# Antibody Fv variants against the bacterial endoribonuclease YoeB

Target, YoeB: MSVKFLDEAWEEYVAWQDEDHKTLKRINQLIKSIQRDGLESGLGKPERLKYQAGWSRRINQQDQLVYTVKAGQLVIVACKNHY

Starting Fv, with heavy (HC) and light (LC) chains each numbered sequentially: VH: QITLKESGPTLVKPTQTLTLTCTFSGFPFSNWRIGISWIRQPPGKALEWLASITSYDPANNNPSLKSRLTVTKDTSKNQVVLTMTNMDPVDTATYYCARAQIGEDRGMDFQIWGQGTLVTVSS VL: DIQMTQSPSSLSTSVGDRVTITCRASQDIKNYLAWYQQKPGKAPKLLIYAADRLESGVASRFSGSGSGTDFTFTISSLQPEDVATYFCQQSERFPLTFGQGTKLEIK

Here is the predicted structure of the unmutated complex.
């Protein structure tokens, strides 16, 4: 399953390279876990979103990786919280 | 400045299809914690949630109206469109679009509302 | 669906009085409750979210409390501009549902 980042998720992902390399590595591990273990199993306590289609996994105490599937592709919707 | 405005017909005959457009500005609709919702209020009655849509998902529609409702988006125009088939006099209401804030710490609530448009369904 | 029942349906009180409105959910909604004010001819305005958190720019005389199924909205000292209808709204699950409203008037 190929991976696509939505524009906002891509900007967040790139920003992590300058802000926190540990967080970036964690995001990469979560994406690999999705590809290996499926949408609802694996690292980061996968949970169905309550109000949107898709799933979340915990990156850290404040941030979640938000993802869905469209047209057979894994779509990364967010990887940083915007409180 | 964040704004939302409802537009469309104010008088519809029974059995006709209603189309309302929500035009919004002043915020990025691409934010996954933001949605646009349609909510109606019959005169003197409670608010009724109709549907919510985010930039990444199809709409979540109120199941009581699910077969009659279609909500679509046009992000290039900053618009969300409500289509409601087979209108009946009981559907007479003020129709609002609202910007929803979504989060696990708060749920889903409606921070910013359009002014609303009264739609009367009458012969 | 989760029904939201408000009490009272209307009340009339004096400027400076403490106002209390209650909202009861037919099922546990945790703290996923919001309170709105609606003045005649206008759209609702969000006052309280997450049961007890004051929305930015809202006067501190407004407050909320409760969790689970029983919730309370309070105006600590009623002002003339607070004449309105007040609604609760749950978001624990779709469909989102509103209380029937409480009409507040000044004697």
């Amino acid at each position: 399953m190929s991976v696509k980042f939505l524009d906002e998720a891509w900007e967040e992902y790139v920003a992590w390279q300058d802000e926190d390399h540990k967080t970036l590595k964690r995001i990469n591990q979560l994406i690999k876990s999705i590809q290996r273990d499926g949408l609802e199993s694996g690292l980061g306590k996968p949970e169905r979103l309550k109000y949107q289609a898709g799933w979340s996994r915990r990156i850290n105490q404040q941030d979640q990786l938000v993802y869905t599937v469209k047209a057979g592709q894994l779509v990364i919707v967010a990887c940083k919280n915007h409180y | 400045q964040i704004t939302l405005k409802e537009s469309g017909p104010t008088l519809v005959k029974p059995t006709q299809t209603l189309t309302l457009t929500c035009t919004f500005s002043g915020f990025p609709f691409s934010n996954w914690r933001i949605g646009i919702s349609w909510i109606r209020q019959p005169p003197g009655k409670a608010l009724e949630w109709l549907a919510s849509i985010t930039s990444y998902d199809p709409a979540n529609n109120n199941p009581s109206l699910k077969s009659r409702l279609t909500v679509t988006k046009d992000t290039s125009k900053n618009q969300v469109v409500l289509t409601m088939t087979n209108m009946d006099p009981v559907d007479t209401a003020t129709y609002y679009c609202a910007r929803a804030q979504i989060g696990e710490d708060r749920g889903m609530d409606f921070q910013i509302w359009g002014q609303g448009t009264l739609v009367t369904v009458s012969s | 669906d989760i029904q939201m029942t408000q009490s009272p349906s209307s009340l009339s009180t004096s400027v400076g009085d403490r106002v209390t409105i209650t909202c009861r959910a037919s099922q546990d909604i945790k703290n996923y409750l919001a309170w709105y004010q609606q003045k005649p001819g206008k759209a609702p305005k969000l006052l309280i979210y997450a049961a007890d958190r004051l929305e930015s720019g809202v006067a501190s005389r407004f407050s909320g409390s409760g969790s689970g199924t029983d919730f309370t909205f309070t105006i600590s000292s009623l002002q003339p501009e607070d004449v309105a209808t007040y609604f609760c709204q749950q978001s624990e699950r779709f469909p989102l549902t509103f209380g029937q409203g409480t009409k507040l008037e000044i004697k």

All structures and binding effects here are computed rather than measured.

## Trial 1: HC R33N/I102E/G107N

In the starting design, our first parent, HC Arg33 in CDR-H1 hydrogen-bonds to YoeB Asn81 and rests against Tyr83. In CDR-H3, HC Ile102 packs against the target's Tyr51 and Gln52, while HC Gly107 only grazes Tyr51. Relative to the parent, R33N/I102E/G107N is predicted to strongly disfavor complex formation.

The variant cannot be placed reliably on YoeB. Shortening the arginine or putting a charge where isoleucine meets an aromatic ring could each be costly, but their effects cannot be separated here. The parent stays.

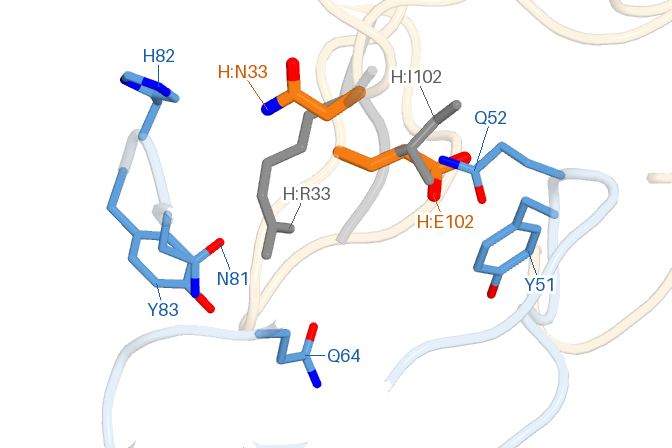
HC R33N and I102E, overlaid on the parent's pose near YoeB Tyr51, Gln52, Asn81 and Tyr83, with old side chains gray, new ones orange and target residues blue. Only one of the repeated predictions is pictured each time, with dashes for its possible hydrogen bonds; some don't hold up in repeat predictions, and the text doesn't count them.

## Trial 2: HC M108T

HC Met108, in CDR-H3, lies against Tyr51 in a YoeB loop. The computed verdict on M108T is highly detrimental.

No dependable binding arrangement emerges, and methionine is kept. Its long, flexible side chain can mold itself to a ring, whereas the short, branched and more polar threonine probably cannot fill the same space.

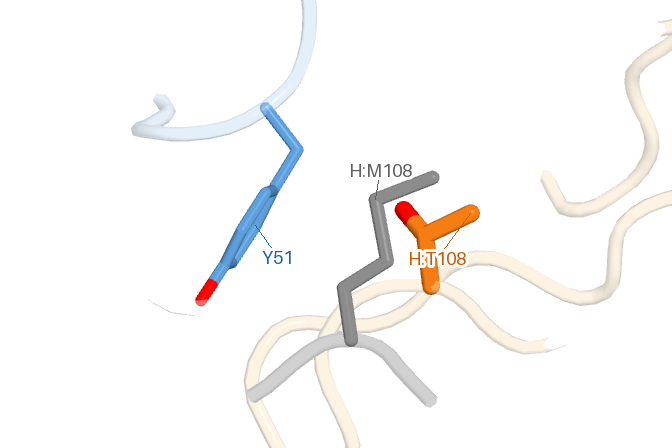
HC M108T beside YoeB Tyr51.

## Trial 3: HC W32H/G107L and LC S91Y

HC Trp32 in CDR-H1 spreads across YoeB Gln52, Val66, Val77 and Ala78, and its backbone hydrogen-bonds to Gln52. HC Gly107 brushes the target's Tyr51, to which LC Ser91 in CDR-L3 makes a backbone hydrogen bond. With these three replacements, the binder is expected to bind far less tightly.

The modelled complex is too uncertain to reveal new contacts. Histidine offers less hydrophobic surface than tryptophan, and the bulkier leucine and tyrosine may crowd YoeB Tyr51. Any of these could contribute, and none is carried forward.

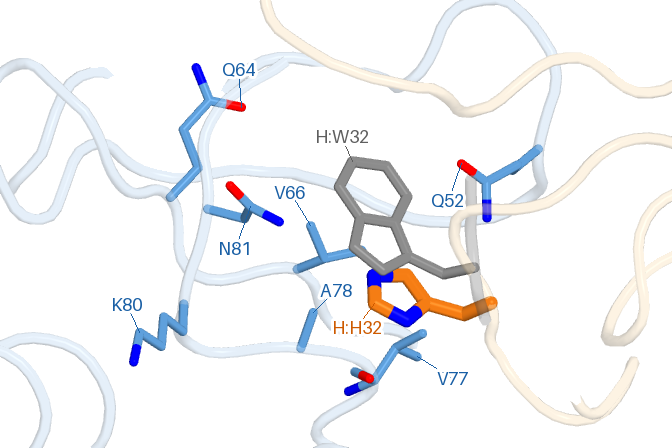
HC W32H among YoeB Gln52, Val66, Val77 and Ala78.

## Trial 4: LC E92D

LC Glu92 in CDR-L3 holds YoeB Lys50 through a salt bridge and a backbone hydrogen bond. The binder with E92D roughly matches the parent in predicted binding.

Aspartate preserves both interactions, presumably because the flexible lysine can reach a carboxylate on a shorter stem. The parent keeps its glutamate.

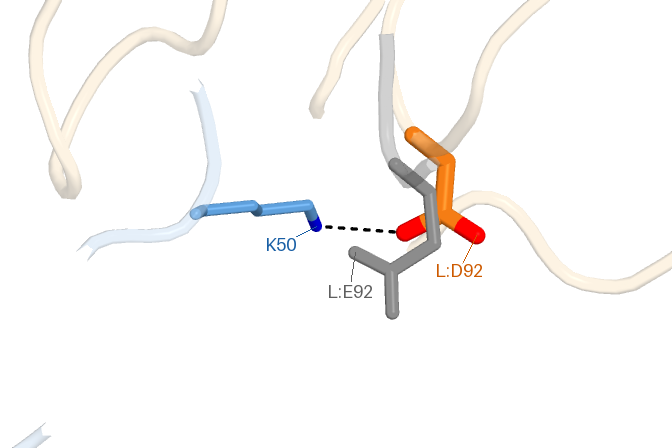
LC E92D next to YoeB Lys50.

## Trial 5: HC G107D

With no side chain, HC Gly107 makes only glancing contact with YoeB Tyr51. Compared with the parent, G107D is predicted to favor complex formation.

Aspartate packs against that tyrosine, and other contacts shift. HC Arg33 gains a hydrogen bond to YoeB Gln64. HC Tyr56 in CDR-H2 leaves the target's Leu6, meets Gln52 and hydrogen-bonds to the backbone of Ala53. Like charges also separate: HC Glu104 from YoeB Glu47, and LC Lys30 from YoeB Lys50.

The benefit may come from added packing and this resettling more than from the new charge. Asparagine and leucine appeared here only alongside other replacements, so they offer no clean comparison. The G107D variant becomes the parent.

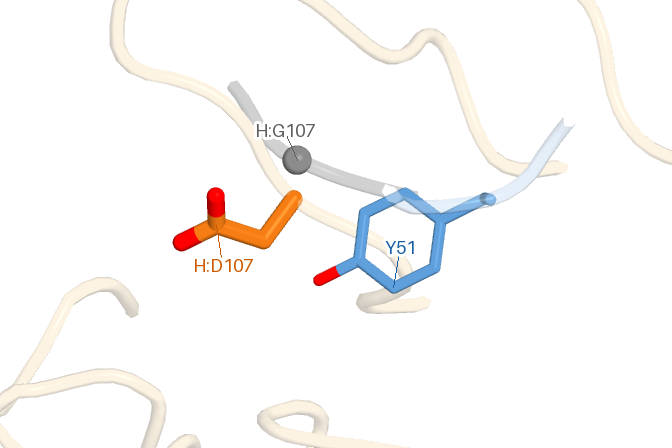
HC G107D beside YoeB Tyr51.

## Trial 6: HC R33Q/T54D/D107G

HC Arg33 now hydrogen-bonds to YoeB Gln64, Asn81 and Tyr83, and also leans on Tyr83. HC Thr54 in CDR-H2 touches the target's Gln52, and HC Asp107 its Tyr51. The prediction rates R33Q/T54D/D107G as severely detrimental.

HC Gln33 stays against YoeB Tyr83 but loses the arginine's hydrogen bonds. HC Gly107 gives up most of the contact with YoeB Tyr51, and LC Lys30 again approaches YoeB Lys50. There are gains too: HC Asp54 hydrogen-bonds to the target's Gln52, HC Asp57 forms a salt bridge with its Lys70, and LC Ser91 packs against its Tyr51.

These apparently fail to compensate. Undoing G107D probably explains part of the drop, and the lost hydrogen bonds may add to it. The parent is unchanged.

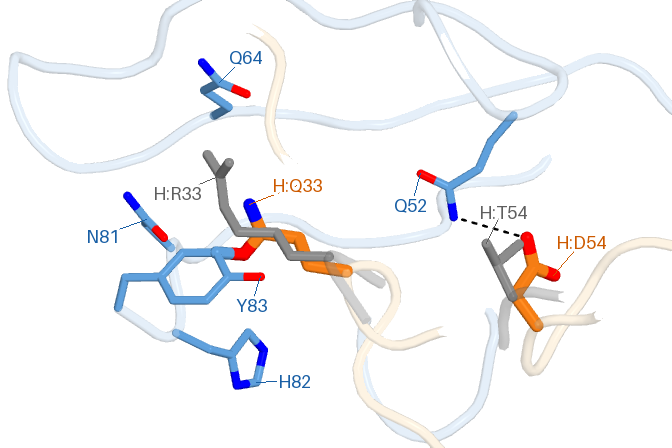
HC R33Q and T54D with YoeB Gln52, Gln64, Asn81 and Tyr83.

## Trial 7: HC D107S and LC F94Y/L96F

HC Asp107 and LC Phe94 both lie against YoeB Tyr51, while LC Leu96, further along CDR-L3, has no consistent target contact. With D107S and F94Y/L96F, the binder is expected to bind more tightly.

All three new residues pack against the target's Tyr51, and LC Tyr94 also hydrogen-bonds to its backbone. Nearby, HC Thr54 gains a hydrogen bond to YoeB Gln52. A fuller aromatic pocket is a plausible explanation, although no single replacement can take the credit. Serine's contact suggests that HC position 107 needs no charge. All three enter the new parent.

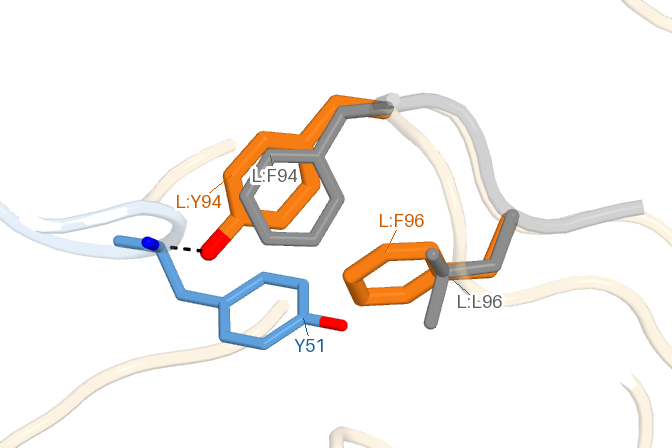
LC F94Y and L96F around YoeB Tyr51.

## Trial 8: LC E92D

In the altered CDR-L3, LC Glu92 still makes its salt bridge and backbone hydrogen bond to YoeB Lys50. The E92D binder is computed to be about level with the parent.

Aspartate again makes the same interactions. LC Lys30 moves near the target's lysine, but the like charges carry no evident net cost. Glutamate stays.

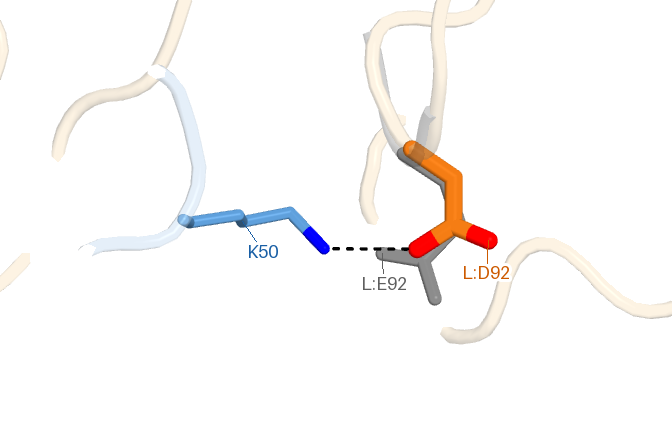
LC E92D with YoeB Lys50.

## Trial 9: HC S30N

HC Ser30 in CDR-H1 hydrogen-bonds to Glu8 on a YoeB helix. Relative to the parent, S30N seems to leave modelled complex formation essentially unaffected.

Asparagine keeps the hydrogen bond and adds packing against the glutamate, while HC Trp32 loses touch with YoeB Val77. Either small polar residue appears adequate, and serine is retained.

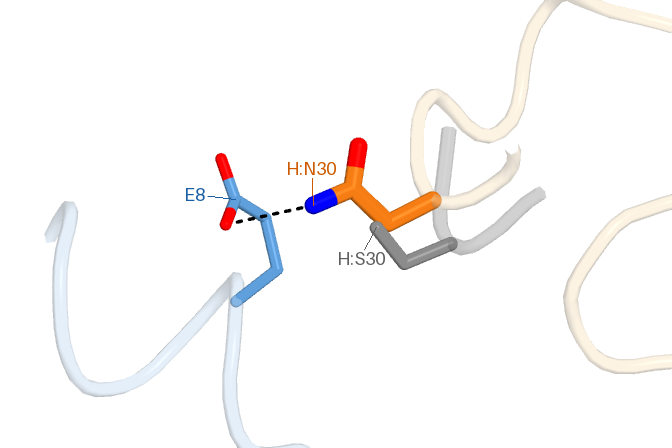
HC S30N beside YoeB Glu8.

## Trial 10: HC W32D

HC Trp32 covers YoeB Leu49 and Gln52 along with the strand residues Val66, Val77 and Ala78, and its backbone hydrogen-bonds to Gln52. For W32D, the computed verdict is strongly detrimental.

The variant finds no convincing position on the target. Aspartate likely leaves this largely hydrophobic patch uncovered and brings a charge that is expensive to bury. The parent stands.

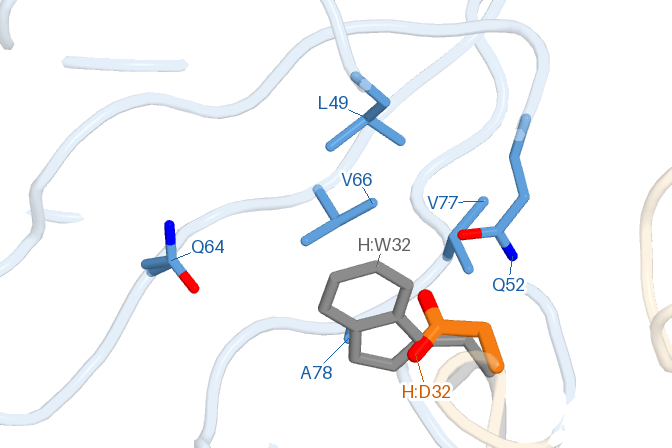
HC W32D, overlaid on the parent's pose, with YoeB Leu49, Gln52, Val66, Val77 and Ala78.

## Trial 11: HC W32I

The same HC Trp32, lying across the patch around YoeB Val66, now becomes isoleucine. With W32I, the binder is expected to bind much less tightly.

Isoleucine reaches only the target's Val66. HC Arg33 also loses its hydrogen bond to YoeB Asn81, and HC Tyr56 loses its hold on YoeB Gln52 and the Ala53 backbone. Taken with W32D, this suggests that hydrophobicity alone is insufficient: the broad, flat indole probably spans the patch and helps seat neighboring residues. Tryptophan remains.

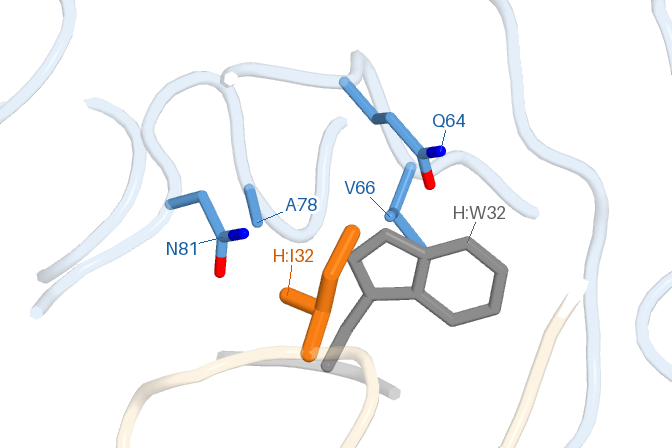
HC W32I, with the parent overlaid on the variant's pose, near YoeB Gln64, Val66, Ala78 and Asn81.

## Trial 12: HC G35F

HC Gly35 in CDR-H1 makes no lasting contact with YoeB. The binder with G35F is predicted to outbind the parent.

Phenylalanine settles against the target's Tyr51 and Gln52, probably filling space that glycine leaves empty. HC Tyr56 regains YoeB Leu6 and HC Asp57 forms a salt bridge with YoeB Lys70, while both give up hydrogen bonds to the target's Ala53 backbone. The new contacts appear to outweigh those losses, and this variant becomes the parent.

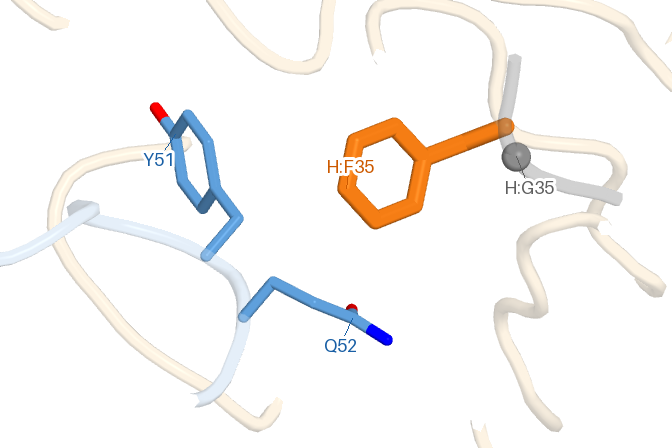
HC G35F with YoeB Tyr51 and Gln52.

## Trial 13: LC E92D

In this parent too, LC Glu92 engages YoeB Lys50 by a salt bridge and a backbone hydrogen bond. Predicted binding with E92D is on a par with the parent's.

Both interactions persist, reinforcing the idea that this site is indifferent to the length of the acid. The replacement is not adopted.

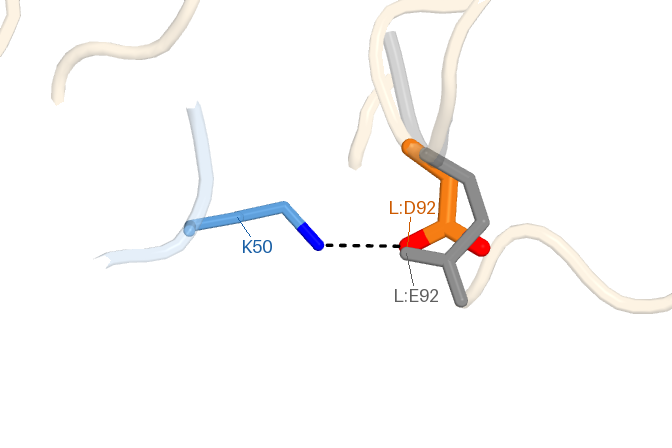
LC E92D alongside YoeB Lys50.

## Trial 14: HC S30Y

HC Ser30 now rests against YoeB Glu8. The S30Y replacement is computed to be largely inconsequential.

Tyrosine keeps that contact and extends to the target's His82, so the contacts alone do not explain the lack of a gain. The site may be too exposed for extra packing to matter much. Serine stays.

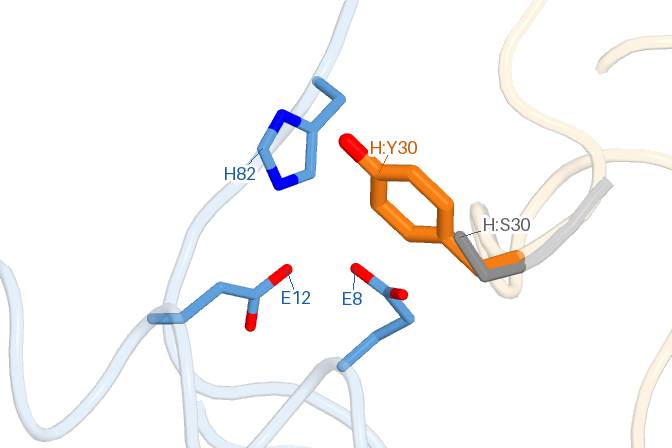
HC S30Y near YoeB Glu8, Glu12 and His82.

## Trial 15: LC Y32F

LC Tyr32 in CDR-L1 lies against YoeB Lys50. With Y32F, the binder is expected to bind about as tightly as the parent.

Phenylalanine maintains the packing, which suggests that the ring does the work and the hydroxyl adds little. The parent is retained.

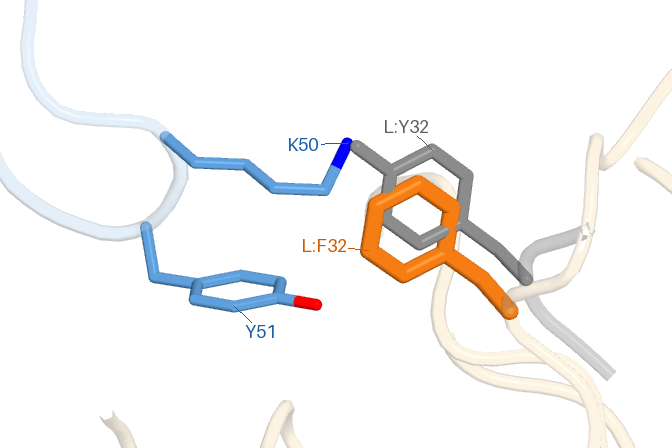
LC Y32F near YoeB Lys50 and Tyr51.

## The best design: HC G35F/G107S and LC F94Y/L96F

The variant from trial 12 is the best overall. Its interface is modelled with confidence, and its predicted binding is far better than that of the starting design.

Its sequence: VH: QITLKESGPTLVKPTQTLTLTCTFSGFPFSNWRIFISWIRQPPGKALEWLASITSYDPANNNPSLKSRLTVTKDTSKNQVVLTMTNMDPVDTATYYCARAQIGEDRSMDFQIWGQGTLVTVSS VL: DIQMTQSPSSLSTSVGDRVTITCRASQDIKNYLAWYQQKPGKAPKLLIYAADRLESGVASRFSGSGSGTDFTFTISSLQPEDVATYFCQQSERYPFTFGQGTKLEIK

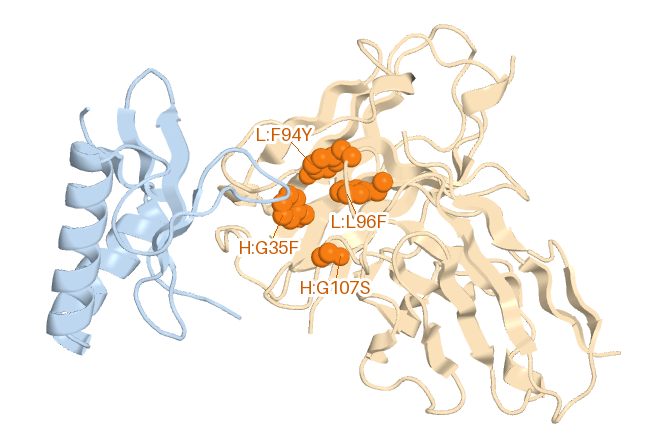
The whole final complex, with YoeB pale blue, the binder pale orange and side chains that differ from the start as orange spheres.

## What YoeB wants from a binder

The predictions favor a snug pocket around YoeB Tyr51, where every improvement adds contact. Aromatic rings at HC 35, LC 94 and LC 96 line it, together with hydrophobic HC Ile102 and Met108 and a small polar side chain at HC 107. LC Ser91 and Tyr94 supply hydrogen bonds.

They also favor tryptophan at HC 32 to cover the target's Leu49, Val66 and Ala78. Beside it, a long hydrogen-bond donor, HC Arg33, seems suited to YoeB Gln64 and Asn81, though no trial replaces it alone. Around YoeB Lys50, either acid serves at LC 92 and either tyrosine or phenylalanine at LC 32, while HC 30 accepts serine, asparagine or tyrosine near YoeB Glu8.

The replacements most clearly disfavored put a smaller residue, charged or hydrophobic, at HC 32, or a short polar one at HC 108. Shortening HC Arg33, adding charge at HC 102 and adding bulk at HC 107 or LC 91 also deserve caution, although that evidence comes only from combined replacements.